Designing a nanobody against Prosthecobacter BamB

The surface this nanobody covers takes in the target's N-terminus, several beta strands and their neighboring loops, with a mixture of greasy side chains, charged groups and exposed backbone. The target is outer membrane protein assembly factor BamB from Prosthecobacter, and the sequence may represent one domain of it.

Target sequence: MNLKLTDFLFTAFNGIVAAVHRGTGEILWKWQAPWGNGFVSLLPDGDRLIVSVSGYLYALDAWSGAQIWMNEMKGCGIGVASLASMSASTSHPHLAVAAAAAQESAAPGTFPGMMPGGMG

Starting nanobody: QVQLVETGGGLVQPGGSLRLSCAASGFTFSKHIMGWARQVPGKGLEWVSYIFPEGATLYQDSVKGRFTISRDNAKSTVYLQMNSLKPEDTAVYYCATPIRDPGSTTAHWSWGQGTQVTVSS

Co-folded model of the target and the binder:
Amino acid sequence: MNLKLTDFLFTAFNGIVAAVHRGTGEILWKWQAPWGNGFVSLLPDGDRLIVSVSGYLYALDAWSGAQIWMNEMKGCGIGVASLASMSASTSHPHLAVAAAAAQESAAPGTFPGMMPGGMG
Amino acid sequence: QVQLVETGGGLVQPGGSLRLSCAASGFTFSKHIMGWARQVPGKGLEWVSYIFPEGATLYQDSVKGRFTISRDNAKSTVYLQMNSLKPEDTAVYYCATPIRDPGSTTAHWSWGQGTQVTVSS
Repeated sequence: MNLKLTDFLFTAFNGIVAAVHRGTGEILWKWQAPWGNGFVSLLPDGDRLIVSVSGYLYALDAWSGAQIWMNEMKGCGIGVASLASMSASTSHPHLAVAAAAAQESAAPGTFPGMMPGGMG
Repeated sequence: QVQLVETGGGLVQPGGSLRLSCAASGFTFSKHIMGWARQVPGKGLEWVSYIFPEGATLYQDSVKGRFTISRDNAKSTVYLQMNSLKPEDTAVYYCATPIRDPGSTTAHWSWGQGTQVTVSS
């Protein structure tokens, strides 16, 4: 019965991060980002969870979901982030392409099917 | 400074009840997992129950249906209601919570001093 962080699954969306118990499916904690409400990127980092949303970067305590620090990342934009430490990484190239495609279809035409990088 | 102080232990007959309390300070109580563990004589430490910030609870199988963990965030206190007590529940009971040292990427469990529960005729 010893609770370990490997018993937690983490999910995130719409600026919300939640921990779920792997065996029961129950929500253990939730955290709402004070800034940012879009797609959320996650990276485990020791007993912390690094969170990126709408250009803001946060660190959460993985046991409780408590915010440890925040960085506005001024000048870095609001795109879907890739996150890495020396021991782990996460990226969302599919979502970055989908976001770029959405921006492309809202702008005056370029080549059909072309996918420019990034979005504004 | 983190402090956890257990109270409510004592001597009780089999089938009796006790309510343990753990007063907490030095951290944001409402956002922390709180747990109860026990040290059974001659055996190692074993976890009894957890309560999470969203209200989920976990129990060791041997106490399910007899023990209830709860919390009062306004009082920064976690409780363990122990009903239908058995001699095998005799132990020192500790409350605990994960604590992160400043700058650390890892947390450790912080423990109270414990309170003795003895179930005997």

Residues are numbered sequentially along each chain, not by an antibody scheme. Every structure here, and every gain, loss or lack of change, is an estimate from computation rather than a measurement. Each variant is built on and compared with the best design so far, the current lead.

Swapping the binder's Pro53 to Ser, in CDR2, is predicted to be beneficial. Proline only grazes the target's Leu28 and Trp29, whereas serine hydrogen-bonds to the Leu28 backbone, a plausible source of the gain. Elsewhere, binder Arg100 gains a salt bridge to target Asp47, while binder Ile33 and Thr106 lose some packing. This variant becomes the current lead.

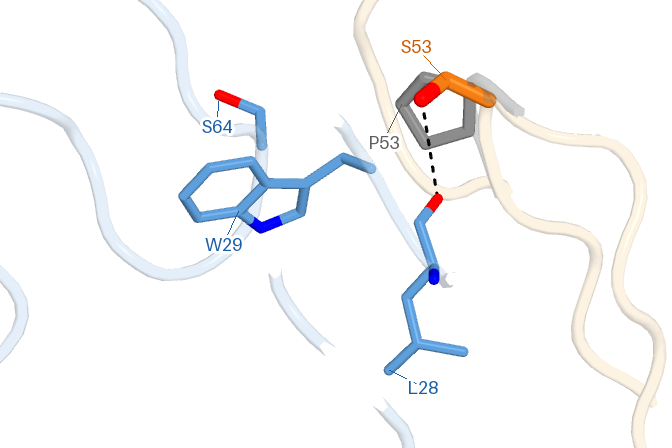
Pro53 to Ser beside target Leu28, Trp29 and Ser64, with the old side chain gray, the new one orange and the target's residues blue. Dashes in these pictures mark polar contacts in a single prediction; a bond that most other predictions lack is treated as absent in the text.

With Thr28 to Asp and Lys31 to Ile together in CDR1, predicted affinity rises. Binder position 28 makes no lasting contact either way. Lys31 only brushes the target's Lys30 and Ser64, while isoleucine packs against target Ala66. Trading a positive charge near a lysine for a hydrophobic contact could help, but neither swap is tested alone. Both are carried forward.

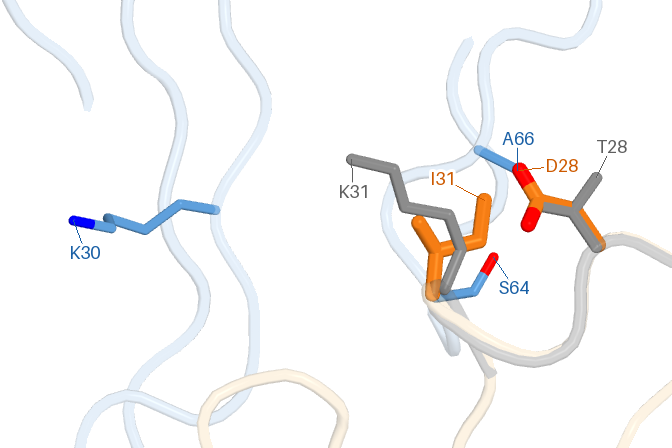
Lys31 to Ile and Thr28 to Asp, with target Lys30, Ser64 and Ala66.

Glu54 to Arg in CDR2, with Ala107 to Phe in CDR3, gives a far poorer predicted binder. In the current lead, Glu54 lies along target residues Ile27 to Lys30 and shares a backbone hydrogen bond with Leu28, while Ala107's backbone bonds to target Asp47. The variant cannot be placed reliably on the target, so charge repulsion from Lys30 and crowding by phenylalanine are only possibilities.

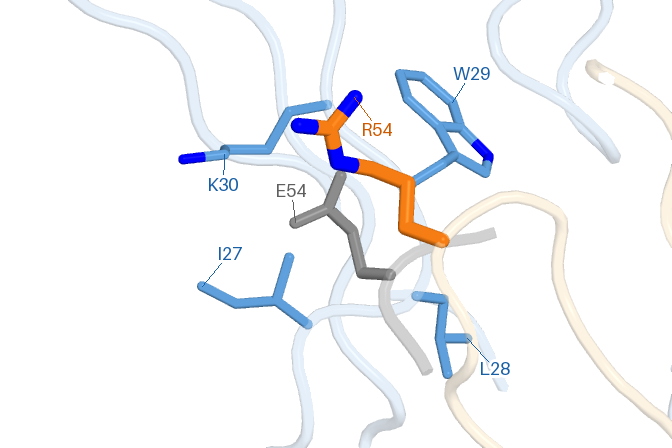
Glu54 to Arg, with target Ile27, Leu28, Trp29 and Lys30.

Tyr50 to Trp, in CDR2, is computed to be unfavorable. Tyrosine packs against the target's Met1 and Leu3 and hydrogen-bonds to the Leu3 backbone. Tryptophan keeps only the Leu3 packing, and the binder's framework Trp47 also loses Met1. The target's N-terminus seems to suit tyrosine's shape and hydroxyl better than a larger ring system.

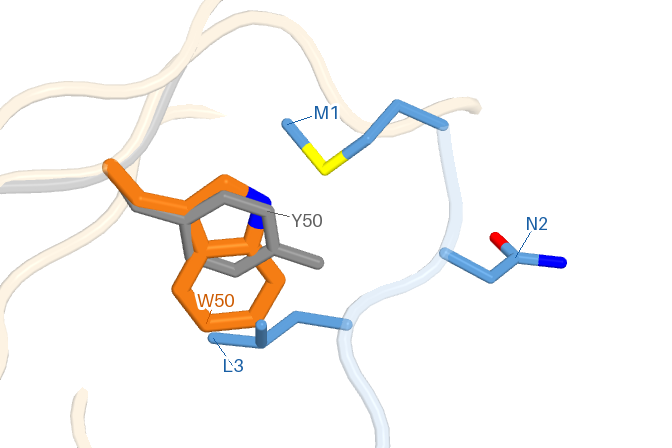
Tyr50 to Trp, with target Met1, Asn2 and Leu3.

The variant combining Ile31 to Leu and Phe52 to Glu comes out far behind in the prediction. Ile31 rests on target Ala66, and CDR2's Phe52 sits against a hydrophobic cluster of target Leu3, Phe8 and Leu28. No dependable binding arrangement emerges after the swaps. Burying a carboxylate in that cluster is the likelier problem, although the two effects are not separated.

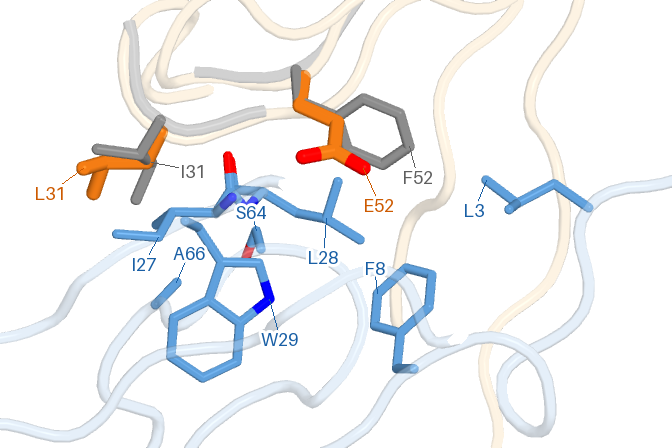
Phe52 to Glu and Ile31 to Leu, laid onto the earlier design's pose, with target residues including Leu3, Phe8, Leu28 and Ala66.

Pro98 to Trp, in CDR3, is predicted to be neutral. Tryptophan preserves proline's packing on target Trp63, adds packing on Asp47 and hydrogen-bonds to Asp61. Binder Leu58 also reaches target Leu3. However, binder Ala107 loses its bond to Asp47 and binder Trp47 loses target Met1, so gains and losses may cancel. The current lead stays.

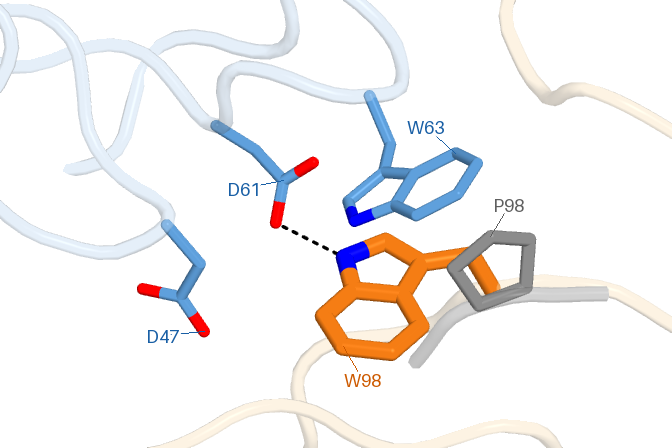
Pro98 to Trp, with target Asp47, Asp61 and Trp63.

When CDR3's Arg100 changes to Glu, predicted affinity falls sharply. Arginine forms salt bridges with the target's Asp47 and Asp61, bonds to the Asp47 backbone and packs on Ile68, despite the like charge of target Arg48 nearby. Glutamate holds no consistent contact, as might be expected of an acid facing aspartates.

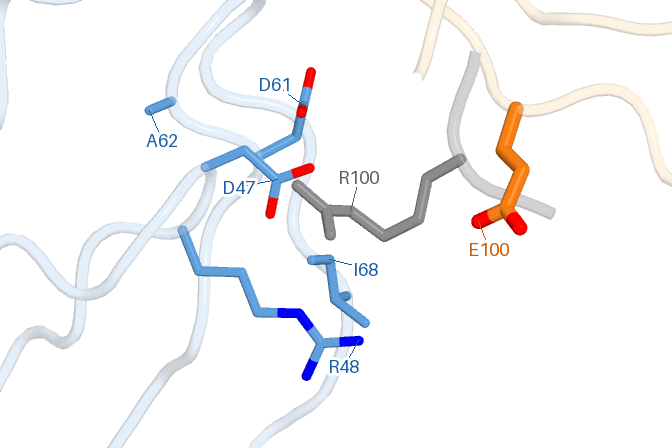
Arg100 to Glu, with target Asp47, Arg48, Asp61, Ala62 and Ile68.

Pro98 to Asn makes a better predicted binder. Both residues pack on target Trp63, so the contacts do not explain the gain. Removing proline's backbone constraint might help CDR3 settle, though tryptophan removes it too without a net benefit. Asn98 joins the current lead.

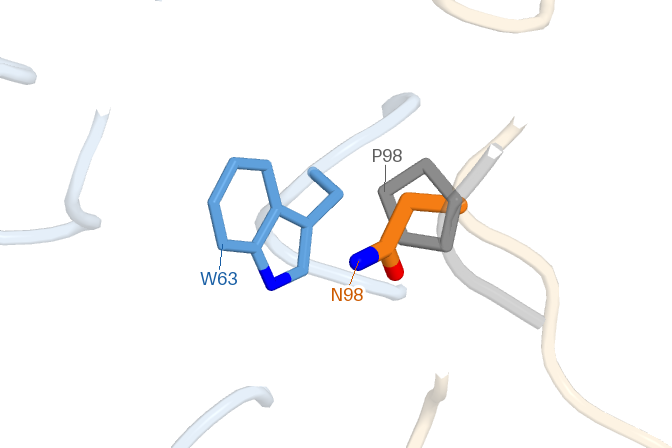
Pro98 to Asn, with target Trp63.

Gly103 to Asp plus Ala107 to Thr, both in CDR3, leaves predicted affinity about the same. Position 103 stays clear of the target. Threonine keeps alanine's backbone bond to target Asp47 and adds hydrogen bonds and packing with Asp47 and Trp63. New polar contacts may only repay the cost of displacing water, and the pair is not kept.

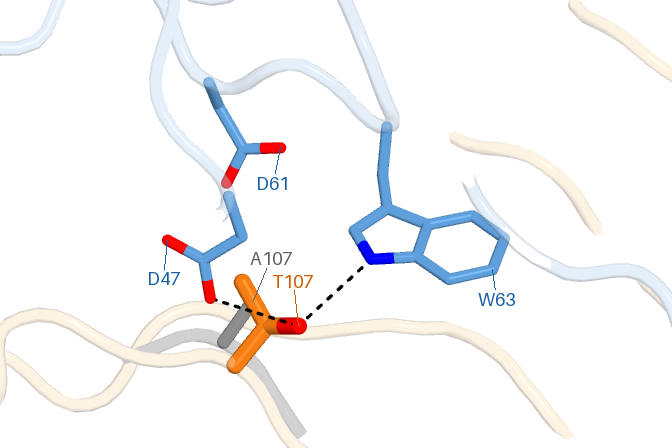
Ala107 to Thr, with target Asp47, Asp61 and Trp63.

Glu54 to Ser comes out level in the prediction. Serine gives up packing on the target's Ile27, Trp29 and Lys30, but keeps the packing and backbone pairing with Leu28 and adds hydrogen bonds to the Ile27 and Leu28 backbone. Binder Ser53 loses its own bond to Leu28. Holding the target's backbone appears to matter more here than having a negative charge. The current lead keeps Glu54.

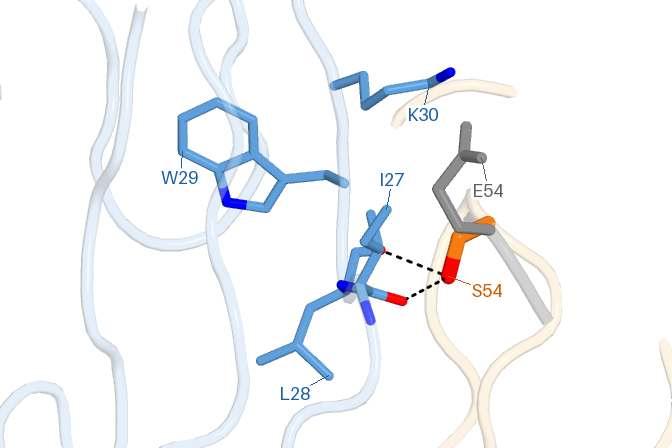
Glu54 to Ser, with target Ile27, Leu28, Trp29 and Lys30.

His32 to Gln in CDR1, together with Ser53 to Trp, is predicted to be strongly deleterious. Position 32 loses its packing on target Ser64, and Trp53 packs and hydrogen-bonds there instead of bonding to target Leu28. Binder Glu54 loses Ile27 and Leu28, including the backbone pairing, and bonds to the target's Lys30 backbone. The bulky ring may be displacing CDR2, though this pair alone cannot establish that.

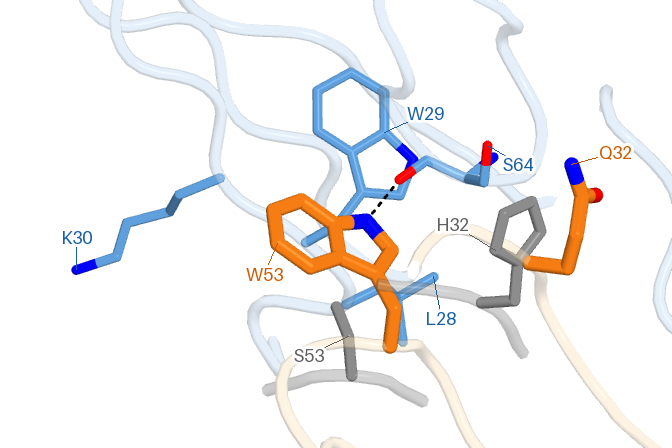
Ser53 to Trp and His32 to Gln, with target Leu28, Trp29, Lys30 and Ser64.

Pairing Glu54 to Arg with Thr105 to Tyr in CDR3 yields a poorer predicted binder. Thr105 has only glancing contact with target Asp47 and Arg48, whereas tyrosine packs on Arg48 and hydrogen-bonds to target Asp45. Arg54 loses the packing and backbone pairing with target Leu28 and brings positive charge close to Lys30. Both variants containing Arg54 fare badly, which casts suspicion on it, but each carries another swap.

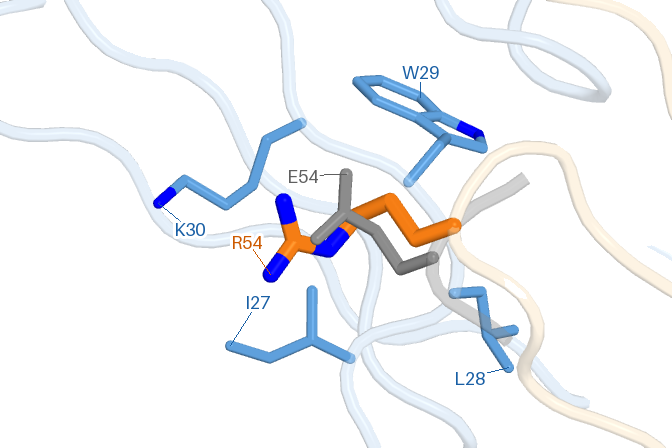
Glu54 to Arg, with target Ile27, Leu28, Trp29 and Lys30.

His32 to Gln alone is computed to make little difference, and it is not retained. Glutamine hydrogen-bonds to target Ser64 where histidine packs against it. This points to Trp53, alone or in combination, as the cause of the earlier pair's large drop. Ser53 again loses its bond to target Leu28 with no net penalty, so that bond may not fully explain serine's benefit.

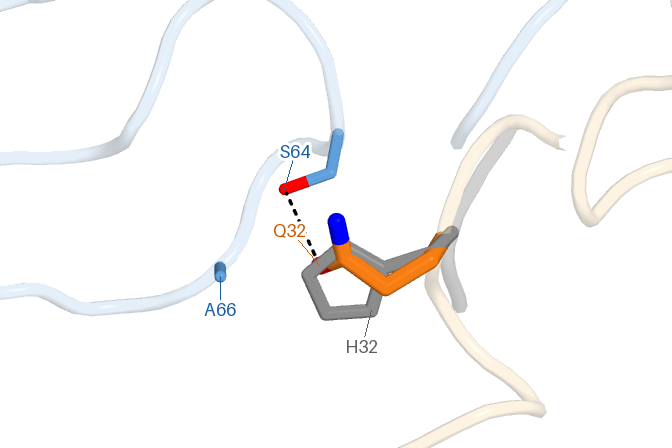
His32 to Gln, with target Ser64 and Ala66.

Arg100 to Phe comes out behind in the prediction. The ring packs against the target's Asp47, Arg48, Asp61 and Ile68, and binder Thr105 and Ala107 gain contacts with Asp47. But arginine's salt bridges and hydrogen bond are gone, and filling the space apparently cannot replace them.

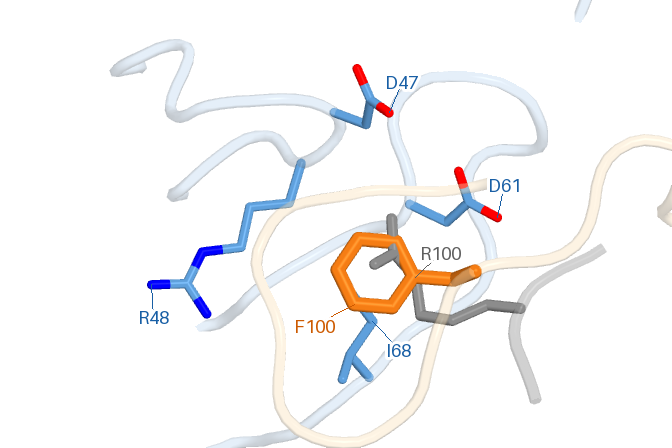
Arg100 to Phe, with target Asp47, Arg48, Asp61 and Ile68.

On its own, Gly103 to Asp is predicted to be neutral, leaving the current lead in place. Neither residue engages the target. This also suggests that Thr107 is roughly neutral in the earlier pair, rather than a gain masked by Asp103.

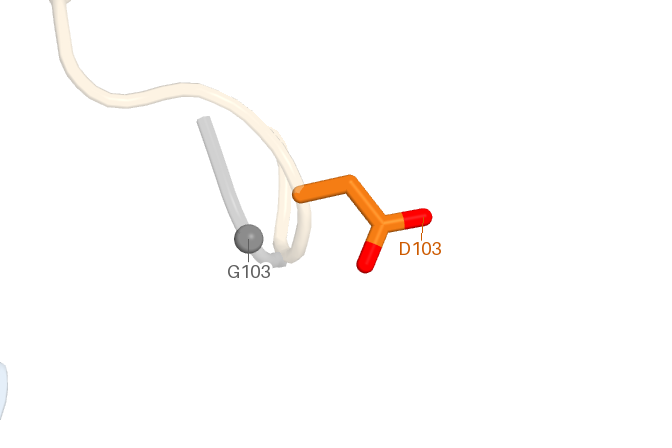
Gly103 to Asp, with no target residue close enough to be drawn.

Tyr50 to Asp with Leu58 to Phe, both in CDR2, is computed to be highly unfavorable. Aspartate still touches target Leu3 but loses the bond to its backbone and the packing on Met1. Phe58 keeps leucine's contact with target His21 and adds Leu28. The losses at position 50 echo those with tryptophan, making Asp50 the likelier cause, although Phe58 is never tested alone.

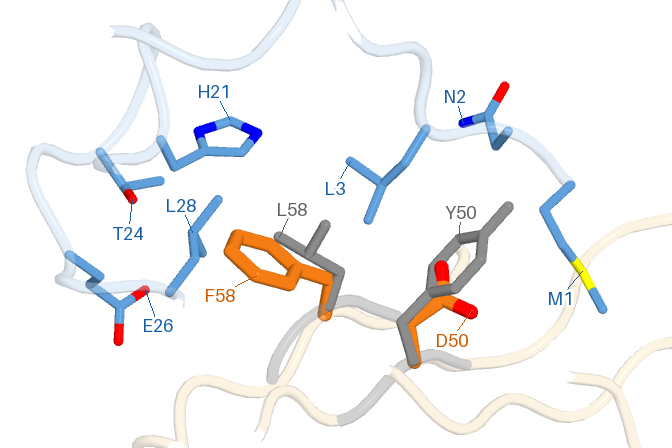
Leu58 to Phe and Tyr50 to Asp, with target residues including Met1, Leu3, His21 and Leu28.

Arg100 to Glu, now made with Asn98 present, is predicted to be deleterious. This time glutamate forms a salt bridge with target Arg48, which binder Ser104 and Thr105 also contact. Arginine's links to target Asp47, Asp61 and Ile68 are lost, and pairing with the site's basic residue seems a poor exchange for pairing with its acids.

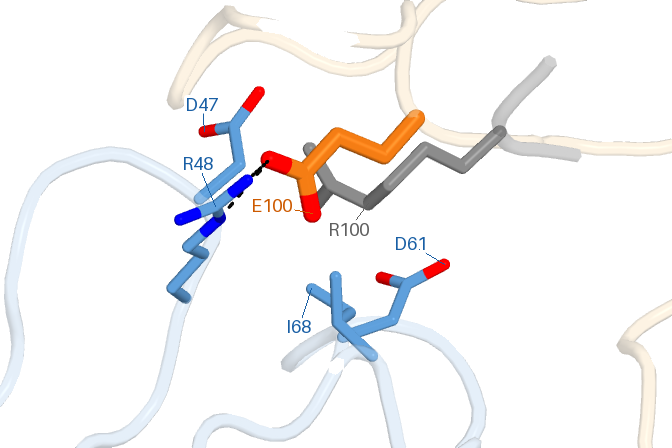
Arg100 to Glu, with target Asp47, Arg48, Asp61 and Ile68.

The best design overall carries Thr28 to Asp, Lys31 to Ile, Pro53 to Ser and Pro98 to Asn. It is a far better predicted binder than the start, and its modelled interface is moderately confident.

Final nanobody: QVQLVETGGGLVQPGGSLRLSCAASGFDFSIHIMGWARQVPGKGLEWVSYIFSEGATLYQDSVKGRFTISRDNAKSTVYLQMNSLKPEDTAVYYCATNIRDPGSTTAHWSWGQGTQVTVSS

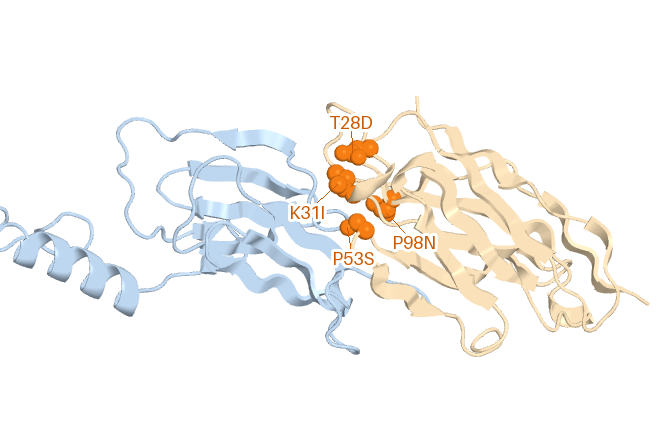
The whole final complex, with the target pale blue, the binder pale orange and the side chains that differ from the start shown as orange spheres.

The predictions favor a binder that grips the target's N-terminus, the strand around Leu28 and the acidic patch. At binder position 50 they favor tyrosine, which packs on target Met1 and Leu3 and bonds to backbone. At 52, phenylalanine appears to suit target Leu3, Phe8 and Leu28. Position 53 does best with a small serine, and 54 accepts glutamate or serine, both of which keep the backbone pairing with target Leu28. At 100, arginine is favored for bridging target Asp47 and Asp61. Asparagine is preferred at 98, against target Trp63, and isoleucine at 31, against target Ala66, is supported only together with Asp28.

The predictions argue against tryptophan at binder position 50 and against glutamate or phenylalanine at 100. Less certainly, because the swaps come in pairs, they discourage acids at 50 and 52, bulk at 53 and arginine at 54. The swaps tried at 32 and 103, and threonine at 107, offer little computed benefit, even where they add hydrogen bonds.